The binder covers a patch of loops and helices on the DUF488 domain-containing protein from Pseudomonadota. This surface is rich in arginine and lysine, whose side chains offer both a positive charge and a hydrocarbon stem to pack against.

Target sequence: MSKQLFTIGYEGLDPERLVGVLRSAGVAVLADVRAVANSRKRGFSKGALGTSLREAGLGYAHLRSLGTPKSGRQAARAGDAGLMRRIYCEEVLDTAAGIAALDELAALAEASPICLLCFERDPAGCHRRVLAERLAPRGFVVGDLYG

The starting minibinder has 94 residues: QPLNVEKESEGEIADVQEDFVNFLLKKLGLGDKLDLLYAIAFSIIADSAPIEKGATAKDLREKFSKLYPEAYKTFSNEQIEEFIKLFKEFLKSQ

Predicted starting complex, target first:
Amino acid sequence: MSKQLFTIGYEGLDPERLVGVLRSAGVAVLADVRAVANSRKRGFSKGALGTSLREAGLGYAHLRSLGTPKSGRQAARAGDAGLMRRIYCEEVLDTAAGIAALDELAALAEASPICLLCFERDPAGCHRRVLAERLAPRGFVVGDLYG
Amino acid sequence: QPLNVEKESEGEIADVQEDFVNFLLKKLGLGDKLDLLYAIAFSIIADSAPIEKGATAKDLREKFSKLYPEAYKTFSNEQIEEFIKLFKEFLKSQ
Repeated sequence: MSKQLFTIGYEGLDPERLVGVLRSAGVAVLADVRAVANSRKRGFSKGALGTSLREAGLGYAHLRSLGTPKSGRQAARAGDAGLMRRIYCEEVLDTAAGIAALDELAALAEASPICLLCFERDPAGCHRRVLAERLAPRGFVVGDLYG
Repeated sequence: QPLNVEKESEGEIADVQEDFVNFLLKKLGLGDKLDLLYAIAFSIIADSAPIEKGATAKDLREKFSKLYPEAYKTFSNEQIEEFIKLFKEFLKSQ
């Protein structure tokens, strides 16, 4: 039985467009994997975002422990996706806490269609791509959404 | 030097916010309220120019409490004034 997993970055979106994309894809829950879930972009701090999703009939979960540490974010901004990936795997996903958080995320994805949220429009340089690759062997089919 | 949040990228603001939260944890503890510290830290960083001009905890509450109701219910104005004071110390240490 295949299970769907989506990803999206909010760069260049407003909350109304994000909700539209999620609903069109059949997403039930937005899984926020930002280490720091506050944003100057209107409506993208976790409290406001969660409210917008609930008003639209969607769920919201913030999985802070699956966020990229500062050094990984800096590597990504420098364009070094390989370094970002290595940092994220070593400091987050391959730790005992990261393994437990990944299991929790997998359970959430089993229960309903989820979409991973972080900032970058392009998933290639973002930790959400690495996270999705770790979930795929558990039987998930990954789809990257765009606004 | 004053922080110019209007010119900083999304990721640069996140880095400063995370560093400031770590500074607050070191000075005050409060790790059991980590999400609330992130909200207050973000409020202070987002309003750093008015704070430099004398904006107070009361001003922050008026502007941000609807965005972060649990944080502003939890922390008194006196505690938020302490966070503002520590922000100024944090900036000097950068």

All structures here are predictions, and every gain or loss in binding is a computational model's judgement, with nothing measured.

At the start, the binder's first helix sets D15, E18 and D19 against the target's K70, R73 and R77. Its second helix brings D35 to target K46 and R64, and F42 to the target loop running from N38 to R40. Each design is made from the best so far, called the template, and compared with it.

The first design changes G to W at position 11, in the first helix, and predicted binding stays about the same. Glycine makes a backbone hydrogen bond to target R77, whereas tryptophan lies against that arginine. In the binder's opening loop, V5 and E8 lose their backbone bonds to target R40 while E6 finds new partners, so gains and losses may cancel.

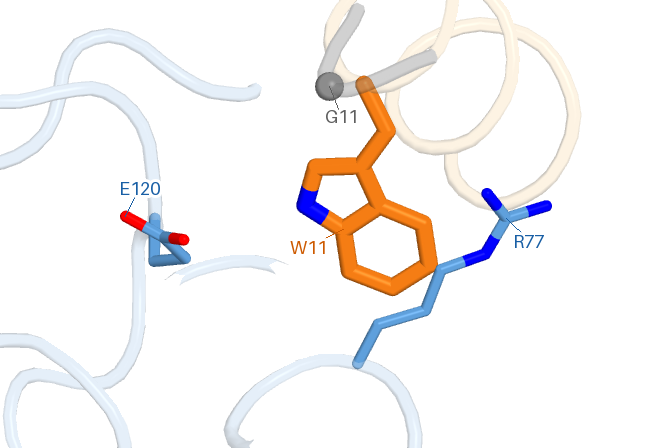
G to W at position 11 beside target R77 and E120, with the old side chain gray, the new one orange and target residues blue. Throughout, dashed lines are the polar contacts of just the one model drawn; the text follows the consensus of the predictions, so the two can differ.

Changing E to D at position 6 also leaves the modelled interface about as good as before. This loop glutamate only grazes target R40, and the shorter aspartate has no lasting contact, so there is probably little to lose.

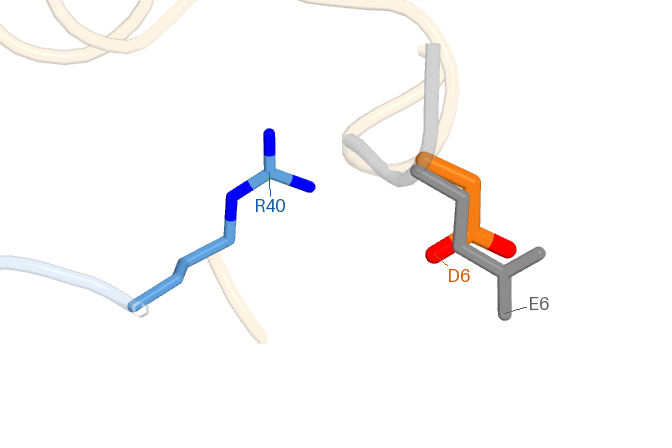
E to D at position 6, with target R40.

With L to A at position 34, in the second helix, the design is predicted to bind worse. Leucine brushes target R64, and alanine keeps no steady hold on the target. So light a contact hardly explains the loss, though leucine may also support the binder residues around it.

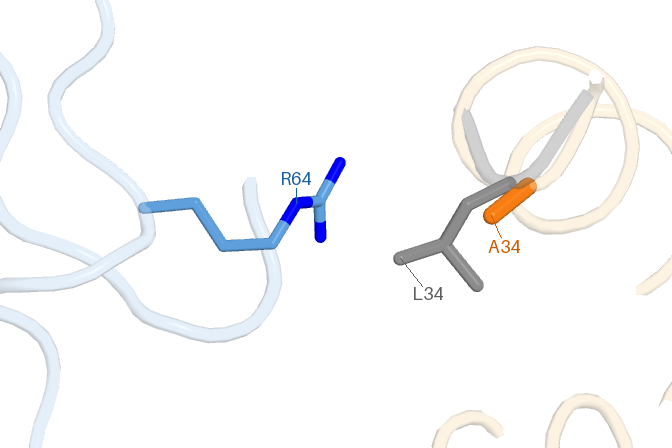
L to A at position 34, near target R64.

The modelled interface deteriorates on changing E to L at position 10, in the first helix. Glutamate hydrogen-bonds to target Y10 and S39. Leucine rests against target S39, R40 and F119, but its side chain cannot form those bonds, and the backbone bonds from binder V5 and E8 to target R40 also disappear. The site appears to need a polar group as well as bulk.

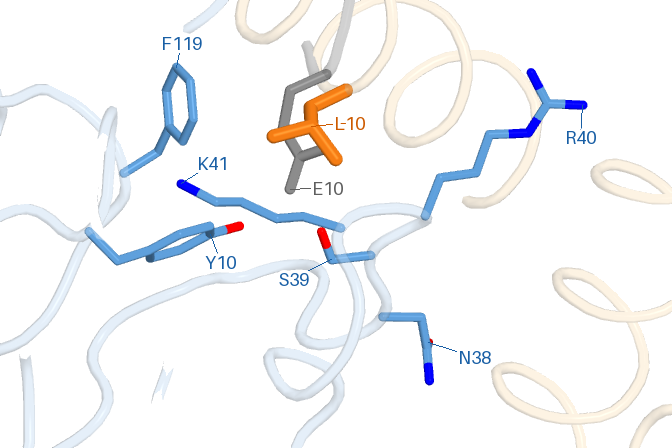
E to L at position 10, among target Y10, S39, R40 and F119.

A design carrying L to W at position 34 is predicted to bind worse. Tryptophan makes fuller contact with target R64 than leucine does, but binder Y38 loses its own packing there. Since alanine also falls short, a medium-sized side chain may best support this region without crowding it.

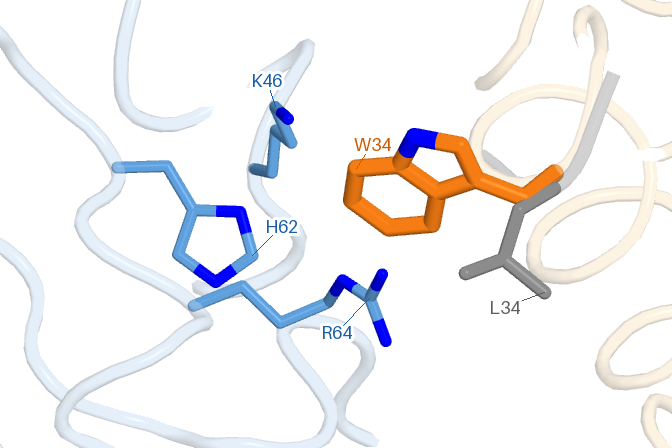
L to W at position 34, with target K46, H62 and R64.

Next comes G to E at position 11, and the modelled interface deteriorates. In place of glycine's backbone bond, glutamate packs against target R77 and forms a salt bridge with it, but also approaches the negative target E120. The binder's opening loop rearranges much as it does with the tolerated, uncharged tryptophan, which makes repulsion the likelier cause.

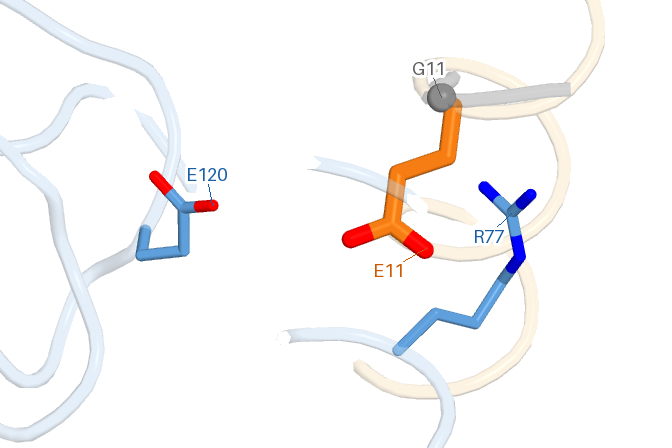
G to E at position 11, with target R77 and E120.

Changing I to F at position 13, in the first helix, improves the modelled interface. Isoleucine scarcely reaches target R40, while phenylalanine packs against it, plausibly because a flat ring suits arginine's flat guanidinium group. Hydrogen bonds also form from binder Q17 and E18 to the backbones of target N38 and K70, respectively, and from binder Y68 to target N38. Although binder V5 and E8 give up their bonds to target R40, this design becomes the template.

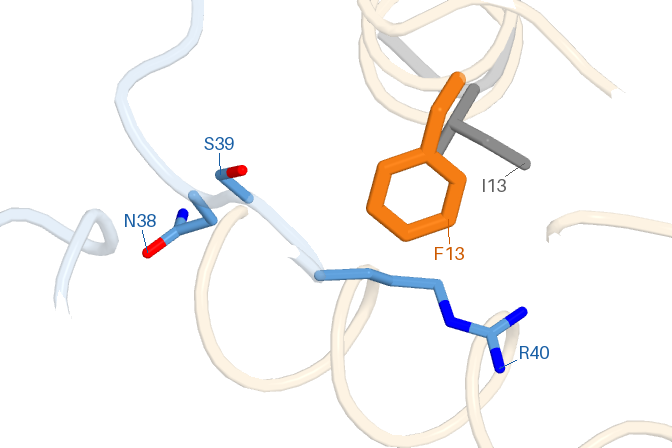
I to F at position 13, beside target N38, S39 and R40.

With D to F at position 19, further along that helix, the binder is predicted to bind far worse. Aspartate lies against target K70 and pairs with its charge. The phenylalanine design cannot be placed reliably on the target, so its contacts are unknown, but losing the salt bridge to a bulky neutral ring is a reasonable explanation.

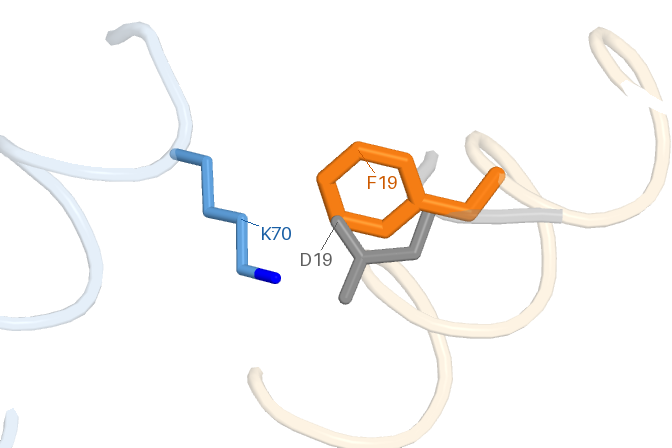
D to F at position 19, with target K70.

The neighbouring change, E to V at position 18, makes the modelled interface deteriorate sharply. Glutamate forms a salt bridge with target R73 and a hydrogen bond to the backbone of target K70. Valine merely skims target V36 and R73, and binder D19 stops packing against target K70. Both reach and charge seem to matter here.

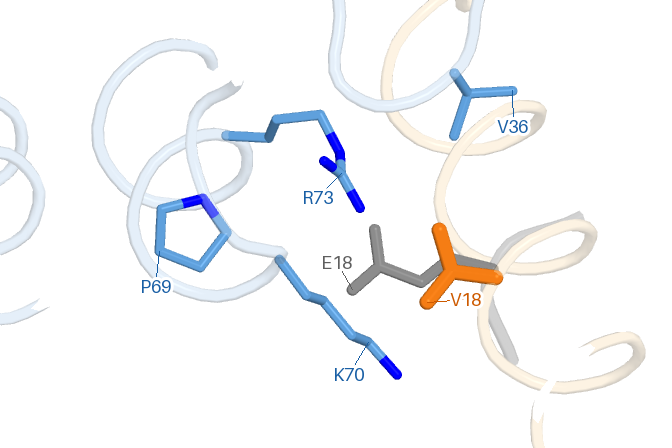
E to V at position 18, among target V36, P69, K70 and R73.

In the second helix, D to Y at position 35 gives a design predicted to bind much worse. Aspartate bridges target K46 and R64, whereas tyrosine finds no stable partner. The binder shifts, its opening loop makes new contacts, and its E10 loses the hydrogen bonds to target Y10 and S39. This suggests that the aspartate helps position the whole binder.

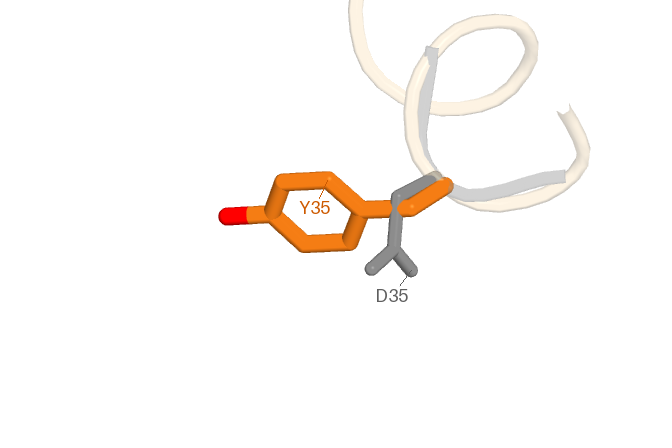
D to Y at position 35, with the old binder laid onto the new pose.

Two changes together, F to A at position 13 and Q to W at position 17, leave predicted binding essentially level. Alanine still touches target R40. Tryptophan, a helical turn away, trades glutamine's contact with target V36 and bond to target N38 for packing along target N38, S39 and R40, while binder E18 and D19 lose some contact with target K70. The new ring may compensate for the one removed, but the effects cannot be separated. The template keeps F13 and Q17.

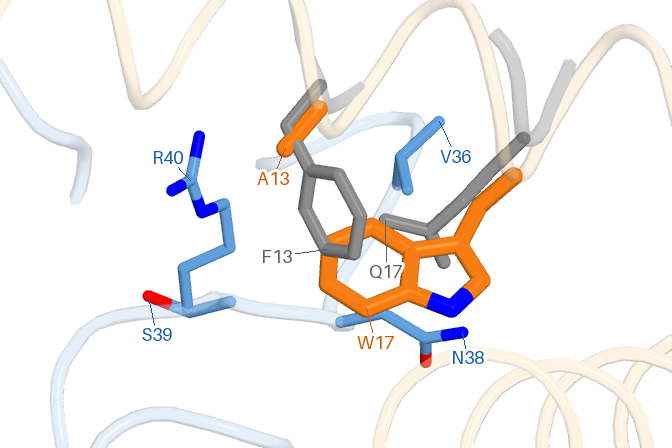
F to A at position 13 and Q to W at position 17, with target V36, N38, S39 and R40.

The single change F to H at position 13 is predicted to bind about as well as the template. Histidine lies against target R40 as phenylalanine does, consistent with a flat ring serving better here than branched isoleucine. Phenylalanine stays.

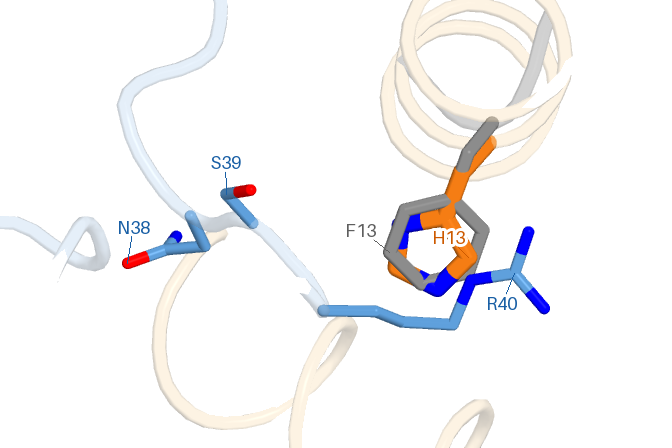
F to H at position 13, beside target N38, S39 and R40.

On changing Y to F at position 68, in a binder loop, the modelled interface improves. Removing the hydroxyl removes a hydrogen bond to target N38, but the ring still packs there. The contacts alone do not explain the gain; perhaps that bond does not repay the cost of taking the hydroxyl out of water. The template now carries F13 and F68.

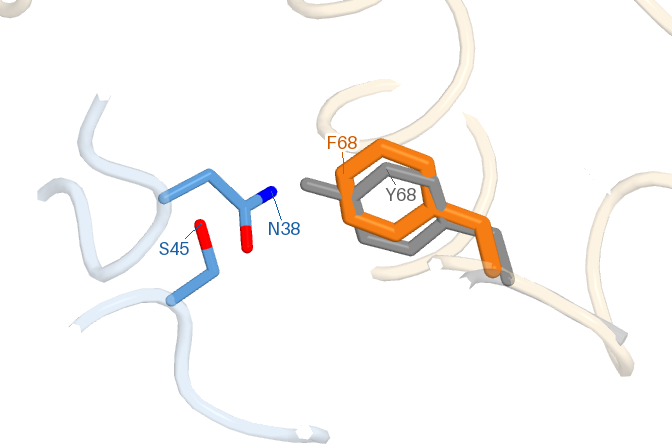
Y to F at position 68, with target N38 and S45.

Going on to change F to I at position 68 yields a design predicted to bind worse. Isoleucine does not maintain the ring's contact with target N38. Binder A14 also leaves target R73, and binder E18 loses its bond to target K70. Both aromatic residues reach the target from here, so isoleucine may simply be too short.

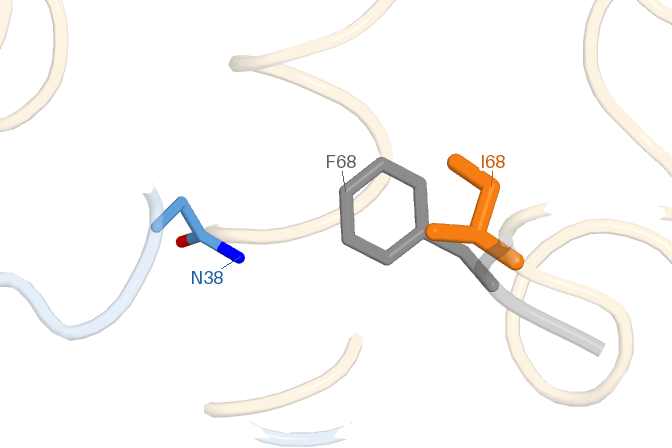
F to I at position 68, near target N38.

In the opening loop, K to R at position 7 makes little difference to predicted binding. Lysine rests against target F119 and E120. Arginine keeps the former contact and exchanges the latter for packing and a salt bridge with target E11. A charge pair on a loop may gain little over contact with water, and the template retains lysine.

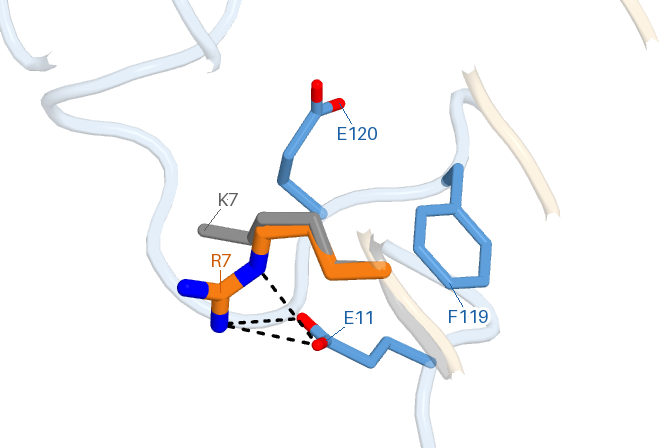
K to R at position 7, with target E11, F119 and E120.

Combining Q to L at position 17 with F to P at position 42 causes the modelled interface to deteriorate. Leucine touches target N38 but lacks glutamine's hydrogen bond to its backbone. Proline hardly meets that residue, where phenylalanine covers target N38, S39 and R40, and it may also distort the second helix. Either change, or both, could be responsible.

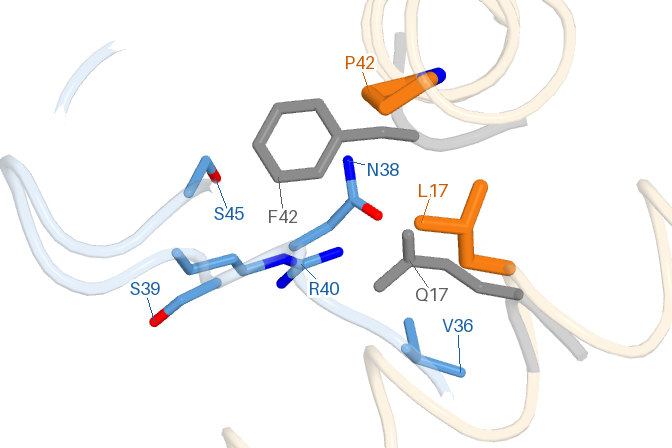
Q to L at position 17 and F to P at position 42, with target V36, N38, S39, R40 and S45.

A design with Q to N at position 1 and E to L at position 8, both in the opening loop, is predicted to bind better. Position 1 has no steady target contact in either form. At position 8, a glancing contact with target R77 gives way to a backbone hydrogen bond to target R40, and binder V5 regains its own, while binder E6 and K7 lose contacts. Because the new bonds involve backbone, the benefit may lie in how the loop settles, though neither change is tested alone. Both are kept.

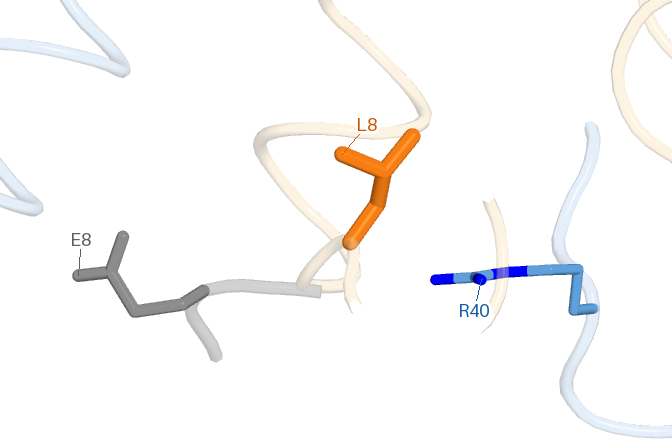
E to L at position 8 near target R40, with the old binder laid onto the new pose.

This last template is the best of the series and is predicted to bind far better than the start, from which it differs by N1, L8, F13 and F68.

Its sequence is: NPLNVEKLSEGEFADVQEDFVNFLLKKLGLGDKLDLLYAIAFSIIADSAPIEKGATAKDLREKFSKLFPEAYKTFSNEQIEEFIKLFKEFLKSQ

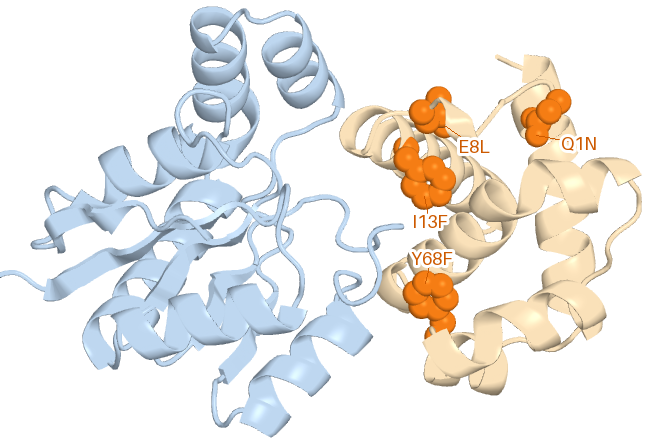
The final complex, with the target pale blue, the binder pale orange and side chains that differ from the start as orange spheres.

Against this target, the predictions favor acidic side chains matched to particular basic partners: binder E18 to target R73, binder D19 to target K70, and binder D35 to target K46 and R64. The uncharged replacements tried at these positions bring the largest predicted losses. Binder D15 forms similar bridges but is untested, and binder position 10 favors glutamate, with its hydrogen bonds, over leucine.

Around the target's N38 to R40 loop, the predictions favor rings on the binder: phenylalanine or histidine at 13, phenylalanine at 68, and possibly phenylalanine at 42, which is never changed alone. They also favor leucine at binder position 34, and N1 with L8 in a loop whose backbone meets target R40. They argue against isoleucine at 13 or 68, leucine at 17 combined with proline at 42, and an acid at binder position 11, where a new salt bridge comes with a like charge close by.